Shaping an antibody against a Hyphomicrobium META domain

The starting design is an antibody Fv of 228 residues, and the modelling finds no convincing way to seat it on its target, a META domain-containing protein from Hyphomicrobium. Every structure here is computed, and every verdict on binding is a prediction drawn from a modelled interface rather than a measurement.

The target sequence: MTDITWLAEDIEGRGVVDNVASTFRIDASGKLSGAGGCNRISGTAKIAGEKIAIAPPATTRMMCPPAVMDQEQKFLGALTRARSYKLEGSILRLQGEDGAELLRLVKSD

The starting design: VH: EVQLQQSGAELVRPGASVKLSCTASGFSITVLYMHWVKQRPEQGLEWIGRISRRLSSAEYDPSFQGKATITADTSSNTAYLELSSLTSEDTAVYYCTRMSVGEPHALRYWGQGTSVTVSS VL: DIQMTQSPASLSASVGETVTITCRASGNIYNLLAWYQQKQGKSPQLLVYNANTLADGVPSRFSGSGSGTQYSLKINSLQPEDFGSYYCQHGDVSGKYTFGGGTKLEVK

Backbone model:
């Protein structure tokens, strides 16, 4: 799942705003980069087997319209709550501690 | 890589209609809009409208309502721009364009442009 | 709807000079502003997005700044290849986009 840019198609069953890209990429060293929708994000992730932990990402401080800010906040919250993942072809699913799906993402690179 | 390939130049008569195409190749992403932009000779860029390929719904700048119709074929990753009731004001280069996932609300990918010439 | 007012419409400058082009939005656009360069006969090329983030491959002599309703593109130490047309653009979350009127940058 590393060295791939992942684009969110669904956040906690609510879909995404059309044309607002929420993305992340985790490199081989565990560095995370991407976009929340409005702001660039950066941080670290630990991946072990099916388990994943993402430290709360740092963001730039730009202001965007409310719908974009809302999606960004929900995306970042889902990233920090993720505990495991499933990779099914070109689809990546992140689950929380209770096994609930937090994000469904597709390859975008 | 993402590429936008546009249909060829058009020479058309006043009052006619023309339908231009733009086919995306590379990674197909349904979340992002496809946009159309007009540029008259020696003039600036004018946003015509955009289509959500996922919803097959279009939005237009008010100045293009009734002039432009944007459609998409979701199976072929192609967007279309139809221009009706052509006049000399419609002589322009028409670009299709879209954003990349890493550069929000900006137009990274541009087609090569399609020249439309309306002559009497 | 947001309207973009770009100034100046044309600008003459010499190689090595520093120039600034401005765009004013009719309302707060939340830094959702991009800048483009267009050479004659070519498609526009993205220079800056999110008001101040340089697109990949763009020389560091280009920089964007601003917030709220006022935005600028600065080109330090003009090179021969920098002459051409420049456009600002705003795009909102609904995908409605607006271009500024453009600035033609010509060699003096």
């Amino acid at each position: 799942m590393t060295d791939i840019t992942w684009l969110a198609e669904d956040i906690e069953g609510r879909g995404v705003v059309d044309n607002v890209a929420s993305t992340f990429r985790i490199d081989a060293s565990g560095k995370l980069s991407g976009a929340g929708g409005c702001n660039r994000i950066s941080g670290t992730a630990k991946i072990a087997g099916e388990k994943i932990a993402i430290a709360p990402p740092a963001t730039t401080r730009m202001m965007c319209p409310p719908a974009v800010m809302d999606q960004e906040q929900k995306f970042l919250g889902a990233l920090t709550r993720a505990r495991s993942y499933k990779l099914e072809g070109s689809i990546l699913r992140l689950q929380g501690e209770d096994g609930a799906e937090l994000l469904r993402l597709v390859k975008s690179d | 890589e993402v590429q936008l390939q546009q249909s060829g130049a058009e020479l058309v008569r006043p009052g006619a209609s023309v339908k231009l195409s733009c086919t995306a190749s590379g990674f197909s992403i349904t979340v992002l809009y496809m946009h159309w932009v007009k540029q008259r000779p020696e003039q600036g860029l004018e946003w015509i409208g955009r289509i959500s390929r996922r919803l097959s719904s279009a939005e237009y700048d008010p100045s293009f309502q009734g002039k432009a119709t944007i459609t998409a074929d979701t199976s072929s990753n192609t967007a279309y721009l139809e221009l009706s009731s052509l006049t000399s004001e419609d002589t322009a280069v028409y670009y299709c364009t879209r954003m990349s996932v890493g550069e929000p609300h900006a137009l990274r990918y541009w087609g090569q442009g399609t020249s439309v010439t309306v002559s009497s | 709807d947001i309207q973009m007012t770009q100034s100046p419409a044309s600008l003459s400058a010499s190689v090595g000079e520093t120039v600034t082009i401005t765009c004013r939005a009719s309302g707060n656009i939340y830094n959702l502003l991009a800048w483009y360069q267009q050479k004659q006969g070519k498609s526009p090329q993205l220079l800056v997005y999110n008001a101040n983030t340089l697109a990949d491959g763009v020389p560091s002599r280009f920089s964007g700044s601003g917030s709220g309703t006022q935005y600028s593109l600065k080109i330090n130490s003009l090179q021969p290849e920098d002459f051409g047309s420049y456009y600002c653009q705003h795009g909102d979350v609904s995908g409605k986009y607006t271009f500024g009127g453009g600035t033609k940058l010509e060699v003096k």

Antibody residues carry VH or VL for the heavy or light variable domain, and residues without a prefix belong to the target. Numbering runs sequentially along each chain. Each variant is built from, and compared with, the best design so far, called the parent sequence.

How does VH H105F rate as a change to binding? It is predicted to be highly beneficial. With histidine at this spot in CDR-H3 the antibody has no reliable pose; with phenylalanine it settles onto the target, and the new ring rests against V68, a helix residue. A plausible reading is that a wholly nonpolar ring suits this valine better than a polar imidazole does. The variant becomes the parent sequence.

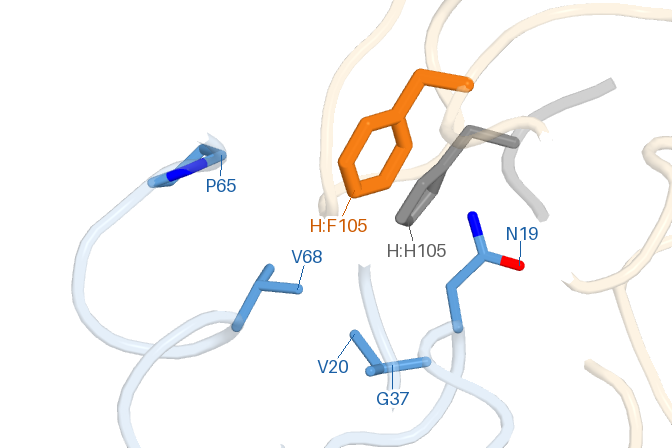
VH H105F beside target N19, V20, P65 and V68, with the old side chain in gray, the new one in orange and target residues in blue. Here and below, any dashes link polar atoms that lie close in one sampled model; a bond that most other predictions lack is treated as absent in the text.

Do VH Y33K and VH G102I compromise recognition of the target? Yes, predicted recognition suffers. VH Y33, in CDR-H1, hydrogen bonds to D18 and lies against D18 and N19, whereas lysine finds no lasting partner. In CDR-H3, isoleucine leans on R40 where glycine only skims the surface. Elsewhere, VH R50 gains a salt bridge to D18 and VH F105 reaches V20. Losing the tyrosine may outweigh these gains, though neither change is tested alone. Both are dropped.

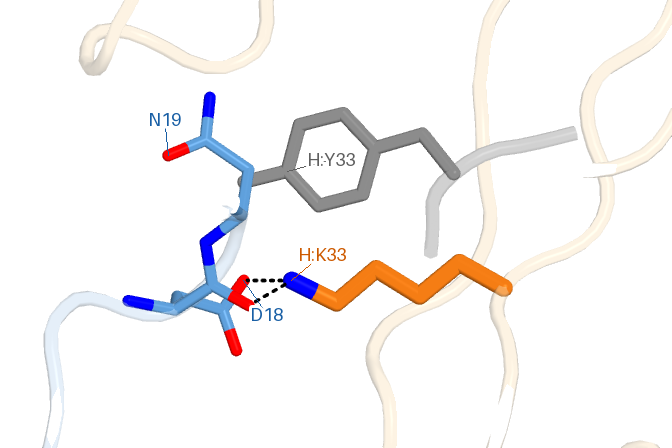
VH Y33K beside target D18 and N19.

Which better describes the variant with VH T30S, VH G102L and VL V93I: a stronger binder than the parent sequence, or a weaker one? A stronger one, by prediction. Leucine gives VH 102 a side chain to lay against R40. In CDR-L3, VL V93 only grazes N19, V20 and V68, while the longer isoleucine meets V17. VH 30, in CDR-H1, has no steady contact either way. VH R50, in CDR-H2, also picks up a salt bridge to D18 and a hydrogen bond to N19. Fuller packing and these polar links probably help, although the credit cannot be divided. All three changes carry forward.

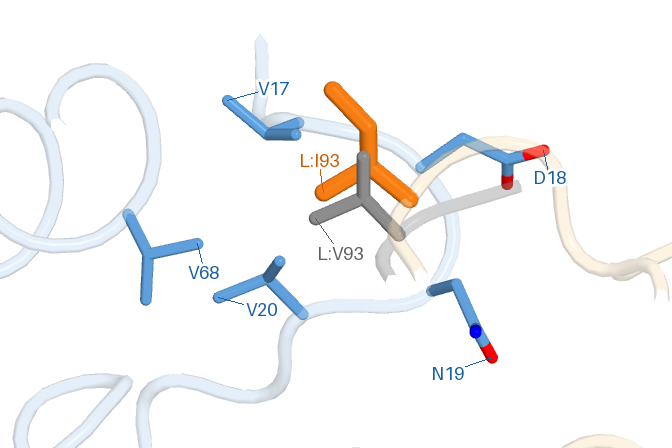
VL V93I beside target V17, D18, N19, V20 and V68.

What do VH F27A, VH M99I and VH P104K do to affinity? They sharply reduce it in the prediction, and the antibody no longer has a dependable pose. In the parent's CDR-H3, VH M99 lies across N19 and A21, and VH P104 sits against C38 and M62. VH F27, in CDR-H1, just brushes S108 and D109. A branched isoleucine may fit poorly where methionine bends, lysine brings charge to a nonpolar patch, and removing the phenylalanine could loosen CDR-H1. Any of these might be responsible, and none is kept.

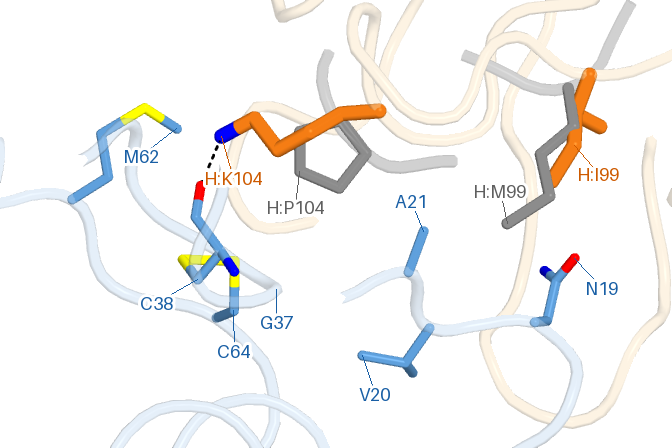
VH P104K and VH M99I beside target N19, A21, C38 and M62.

How would binding shift if the antibody took on VH L102Q, VL N50D and VL D56Y? It is expected to weaken greatly, with no clear pose remaining. Each change replaces a residue at the interface: VH L102 rests on R40, while in CDR-L2, VL N50 rests on M62 and VL D56 forms a salt bridge with R40. Tyrosine cannot supply that negative charge, and aspartate is an unlikely partner for methionine, so the damage may come from several directions. The parent sequence stays.

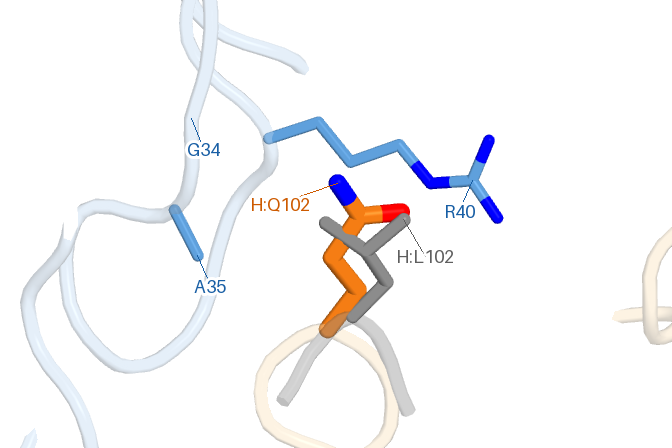
VH L102Q overlaid on the parent's pose, beside target G34, A35 and R40.

Is binding lost with VH F105S? Yes, predicted binding declines steeply. The phenylalanine sits against V68, and with serine the antibody cannot be placed with confidence. Because this change comes alone, it points directly at VH 105, where a small polar side chain apparently cannot stand in for a large hydrophobic ring. The phenylalanine is retained.

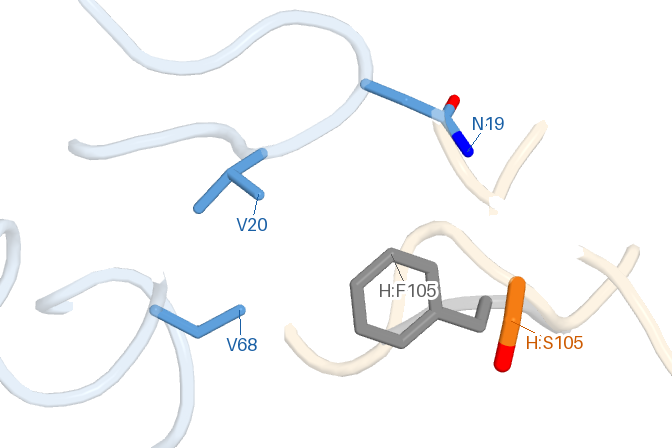
VH F105S overlaid on the parent's pose, beside target N19, V20 and V68.

How do VH P104N and VL I93Q rate as changes to binding? Beneficial, the prediction says. Proline at VH 104 touches C38 and M62 but cannot donate a hydrogen bond. Asparagine gives up M62, stays against C38 and hydrogen bonds to its backbone. Glutamine at VL 93 trades V17 for P65 and V68, and VL Y30 gains contact with C64. Some links disappear: the hydrogen bonds from VH Y33 to D18 and VH R50 to N19, and the salt bridge from VH E103 to R40. The new fit around C38 and C64 to V68 seems to more than compensate. Both changes enter the parent sequence, their separate contributions unknown.

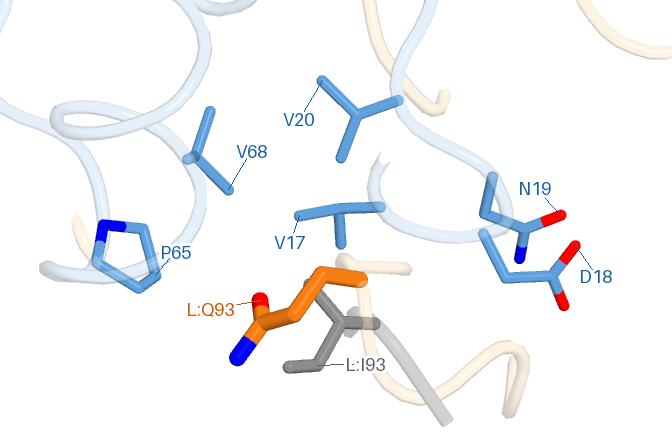
VL I93Q beside target V17, N19, V20, P65 and V68.

Does VL Y30R compromise recognition of the target? Yes, modelled recognition is badly compromised. This CDR-L1 position lies against C64 and P65 with either side chain, so the contacts alone do not explain the drop. Aromatic rings often stack well on proline, and a flexible, charged arginine may cover the same surface less effectively. The tyrosine stays.

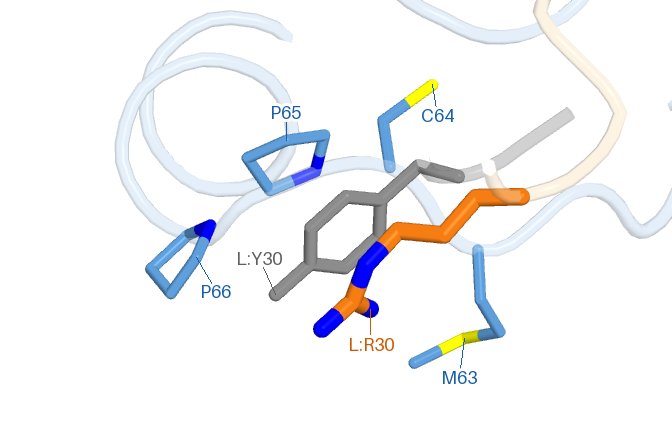
VL Y30R beside target M63, C64, P65 and P66.

Do VL N31V, VL D92N and VL G95E make a stronger binder than the parent sequence, or a weaker one? A much weaker one, as computed. The original residues make only glancing contact, VL N31 with M62, and VL D92 and VL G95 with N19. Afterwards, the asparagine skims P65 and the other two hold nothing steadily. The larger differences appear in the other chain: VH R50 loses its salt bridge to D18, and VH M99 leaves N19 and A21. VH R54 pairs with D18 instead, VH R53 meets L7 and VH V101 meets T23, which suggests that the whole antibody shifts to a poorer position. The changes are discarded.

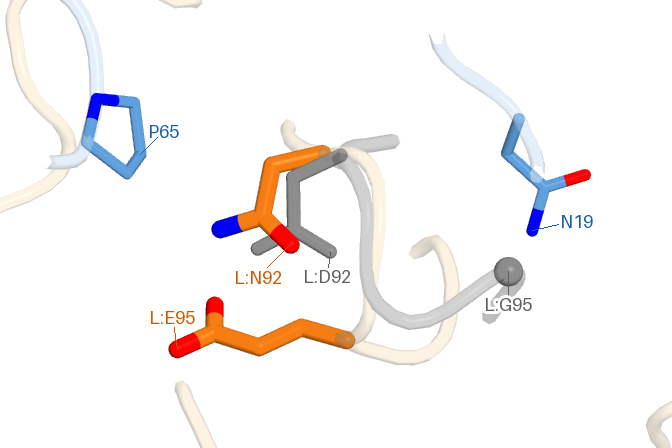
VL D92N and VL G95E beside target N19 and P65.

What happens to affinity with VH L32I and VL Y97S? Predicted affinity falls a long way, and no trustworthy pose emerges. Direct contacts explain little, since VH L32 in CDR-H1 only grazes L7 and S108, and VL Y97 in CDR-L3 has no stable contact with the target. These residues may instead support the antibody's own loops or the pairing of VH with VL. The parent sequence is unchanged.

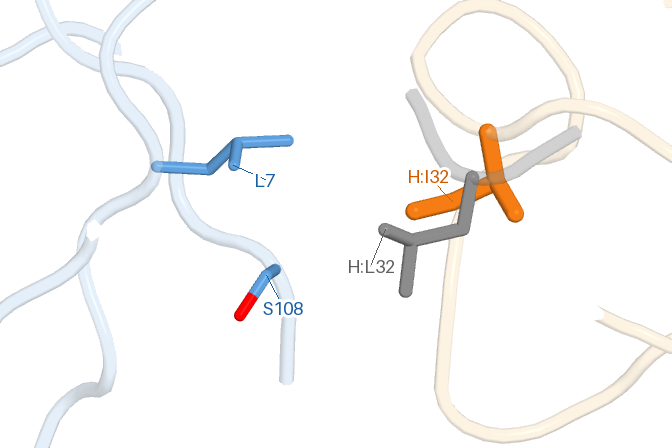
VH L32I overlaid on the parent's pose, beside target L7 and S108.

How would binding shift with VL D92Y? The prediction is that it would weaken. Aspartate scarcely reaches N19, while the tyrosine residue hydrogen bonds to it through its own backbone. VH N104 gains a hydrogen bond to the backbone of G37, VH F105 meets V68, and VL Q93 forms a backbone-to-backbone hydrogen bond with N19 while letting go of P65. That loss may matter, but the contacts give no clear explanation, and extra hydrogen bonds evidently do not guarantee a better design. The aspartate is kept.

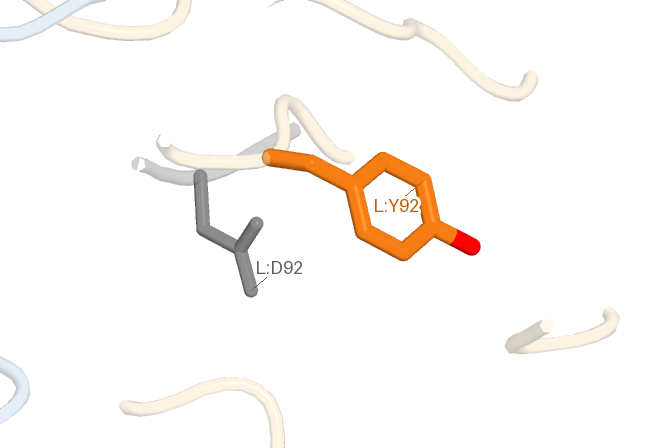
VL D92Y, with no target residue near enough to be drawn.

Is binding lost with VH V31I, VH F105H and VL Q93V? Yes, computed binding drops substantially. VH V31, in CDR-H1, touches V106 and S108, whereas isoleucine keeps only V106. VH F105 rests on N19 and V20 in the current parent; histidine hydrogen bonds to N19 but gives up V20. Valine at VL 93 keeps V68 and swaps P65 for V20. Meanwhile VH Y33 regains its hydrogen bond to D18, and VH N104 abandons C38 for A21. The earlier single changes at VH 105 make histidine a likely contributor, though it is not isolated here. Nothing carries forward.

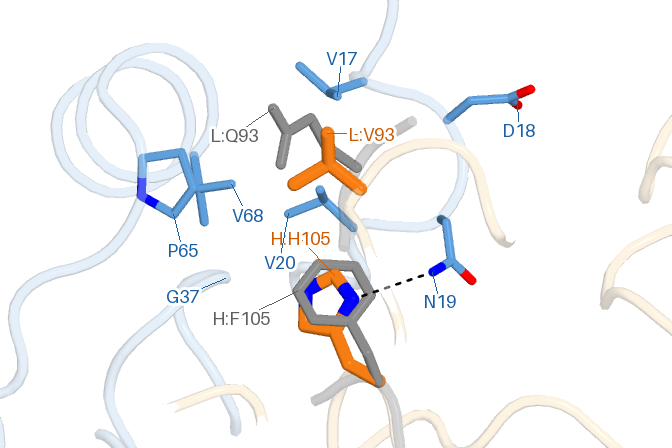
VL Q93V and VH F105H beside target N19, V20, P65 and V68.

How does VH L32F rate as a change to binding? It is predicted to be very harmful. Phenylalanine presses against S108, which leucine only brushes, and new contacts join VH Y33 to D18, VH V101 to T23 and VH N104 to the backbone of G37. However, the VH R50 salt bridge to D18 breaks, and VH M99 comes away from N19 and A21. The bulkier ring seems to buy local contact by displacing more valuable interactions. The leucine remains.

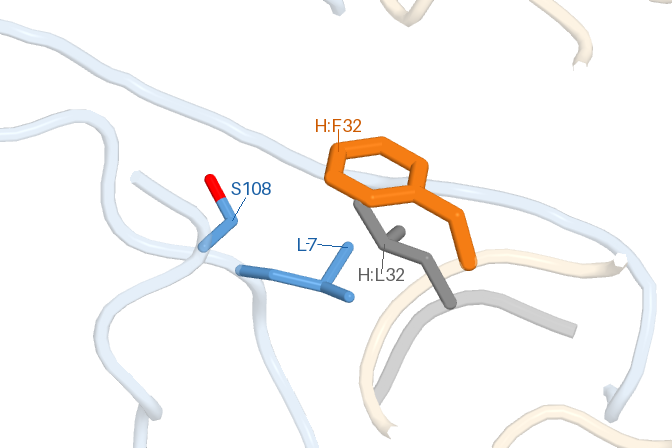
VH L32F beside target L7 and S108.

Do VH R53H, VH M99K and VL Q93M compromise recognition? Yes, severely, according to the modelling. VH 53, in CDR-H2, loses its faint contact with E9, V16 and D18. Lysine at VH 99 replaces methionine's packing against N19 and A21 with a hydrogen bond to the N19 backbone. Methionine at VL 93 touches V17, A67 and V68 and makes a backbone hydrogen bond with N19, but leaves P65. Although CDR-H3 gains contacts with V20, T23 and R40, VH N104 loses C38 and VH V31 loses V106. The rearranged interface appears to be a poor trade, and the parent sequence stands.

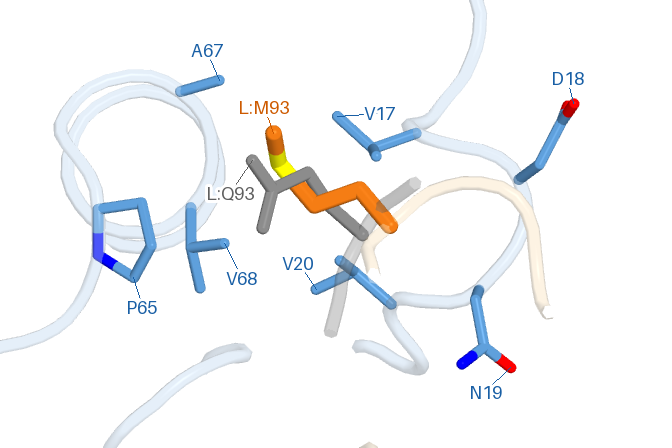
VL Q93M beside target V17, N19, P65, A67 and V68.

Is the variant with VH R53K, VH L102T and VH E103D a stronger or a weaker binder than the parent sequence? It is expected to be far weaker. Lysine at VH 53 still skims E9 and V16, but no longer D18. VH L102 sits against G34 in this parent, whereas threonine uses its backbone to hydrogen bond to R40. Aspartate at VH 103 forms a salt bridge with R40 that glutamate does not. VH V101 also gains A21 and T23, but VH M99 loses N19 and A21, and VH R50 exchanges its D18 salt bridge for a hydrogen bond to N19. The links to R40 apparently cannot make up for those losses, and the variant is set aside.

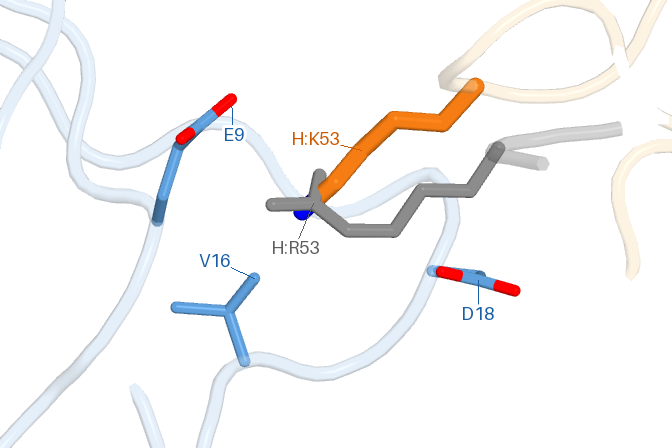
VH R53K beside target E9, V16 and D18.

What do VH L32T and VL Y97D do to affinity? They greatly reduce predicted affinity and leave the antibody without a settled pose. Again the contacts say little, as VH L32 hardly reaches L7 and S108 and VL Y97 has no steady target partner. Smaller, more polar side chains could disturb packing inside the antibody, though the two effects cannot be separated. Neither change is adopted.

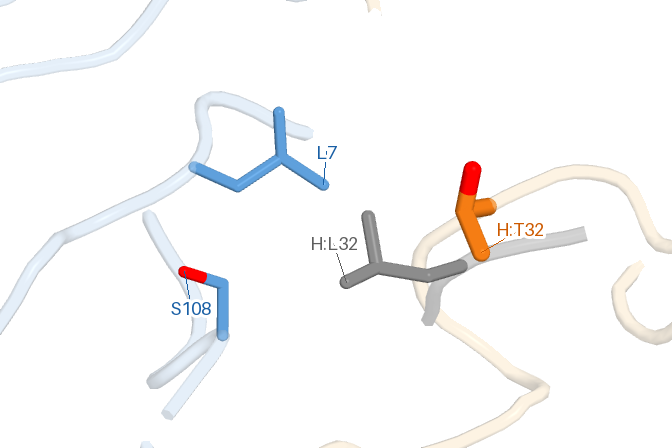
VH L32T overlaid on the parent's pose, beside target L7 and S108.

The best design overall is the one formed when VH P104N and VL I93Q join the parent sequence. Relative to the start, it carries VH T30S, VH G102L, VH P104N, VH H105F and VL V93Q. Its interface is modelled with confidence, and its predicted binding is far better.

The final sequence: VH: EVQLQQSGAELVRPGASVKLSCTASGFSISVLYMHWVKQRPEQGLEWIGRISRRLSSAEYDPSFQGKATITADTSSNTAYLELSSLTSEDTAVYYCTRMSVLENFALRYWGQGTSVTVSS VL: DIQMTQSPASLSASVGETVTITCRASGNIYNLLAWYQQKQGKSPQLLVYNANTLADGVPSRFSGSGSGTQYSLKINSLQPEDFGSYYCQHGDQSGKYTFGGGTKLEVK

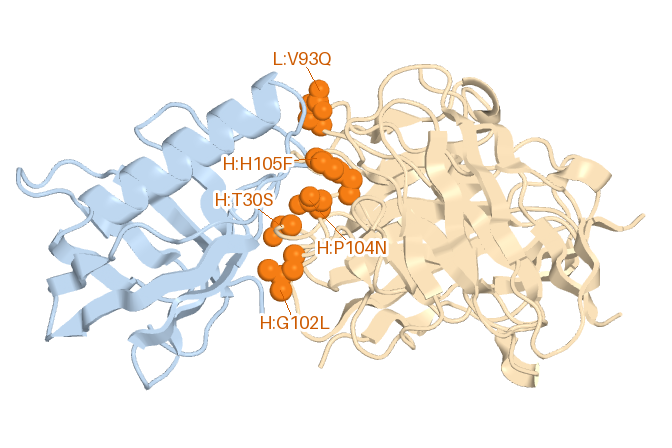
The whole final complex, with the target in pale blue, the antibody in pale orange and side chains that differ from the start as orange spheres.

The predictions favor a binder that spans the target's D18 to A21 loop, the region around C38 and the stretch from M62 to V68. The clearest preferences, each backed by single changes, are aromatic: phenylalanine at VH 105 against N19 and V20, and tyrosine at VL 30 against C64 and P65. Grouped changes support leucine at VH 102 on G34, asparagine at VH 104 bonding to the C38 backbone, and glutamine at VL 93 along P65 and V68. Arginine at VH 50 supplies a positive partner for D18, and methionine at VH 99 a flexible, nonpolar cover for N19 and A21. Completing the interface, VH V31 meets V106 and S108, VL L32 and VL N50 flank M62, and the framework residue VL Y49 hydrogen bonds to R40.

The predictions argue against histidine or serine at VH 105, arginine at VL 30, and bulky rings at VH 32 or VL 92. They also favor leaving VH L32 and VL Y97 alone, however little these touch the target. New contacts are best judged by what they displace: every variant that pulls VH R50 off D18 and VH M99 off its patch, or VH N104 off C38, is predicted to bind far more weakly, whatever it gains elsewhere.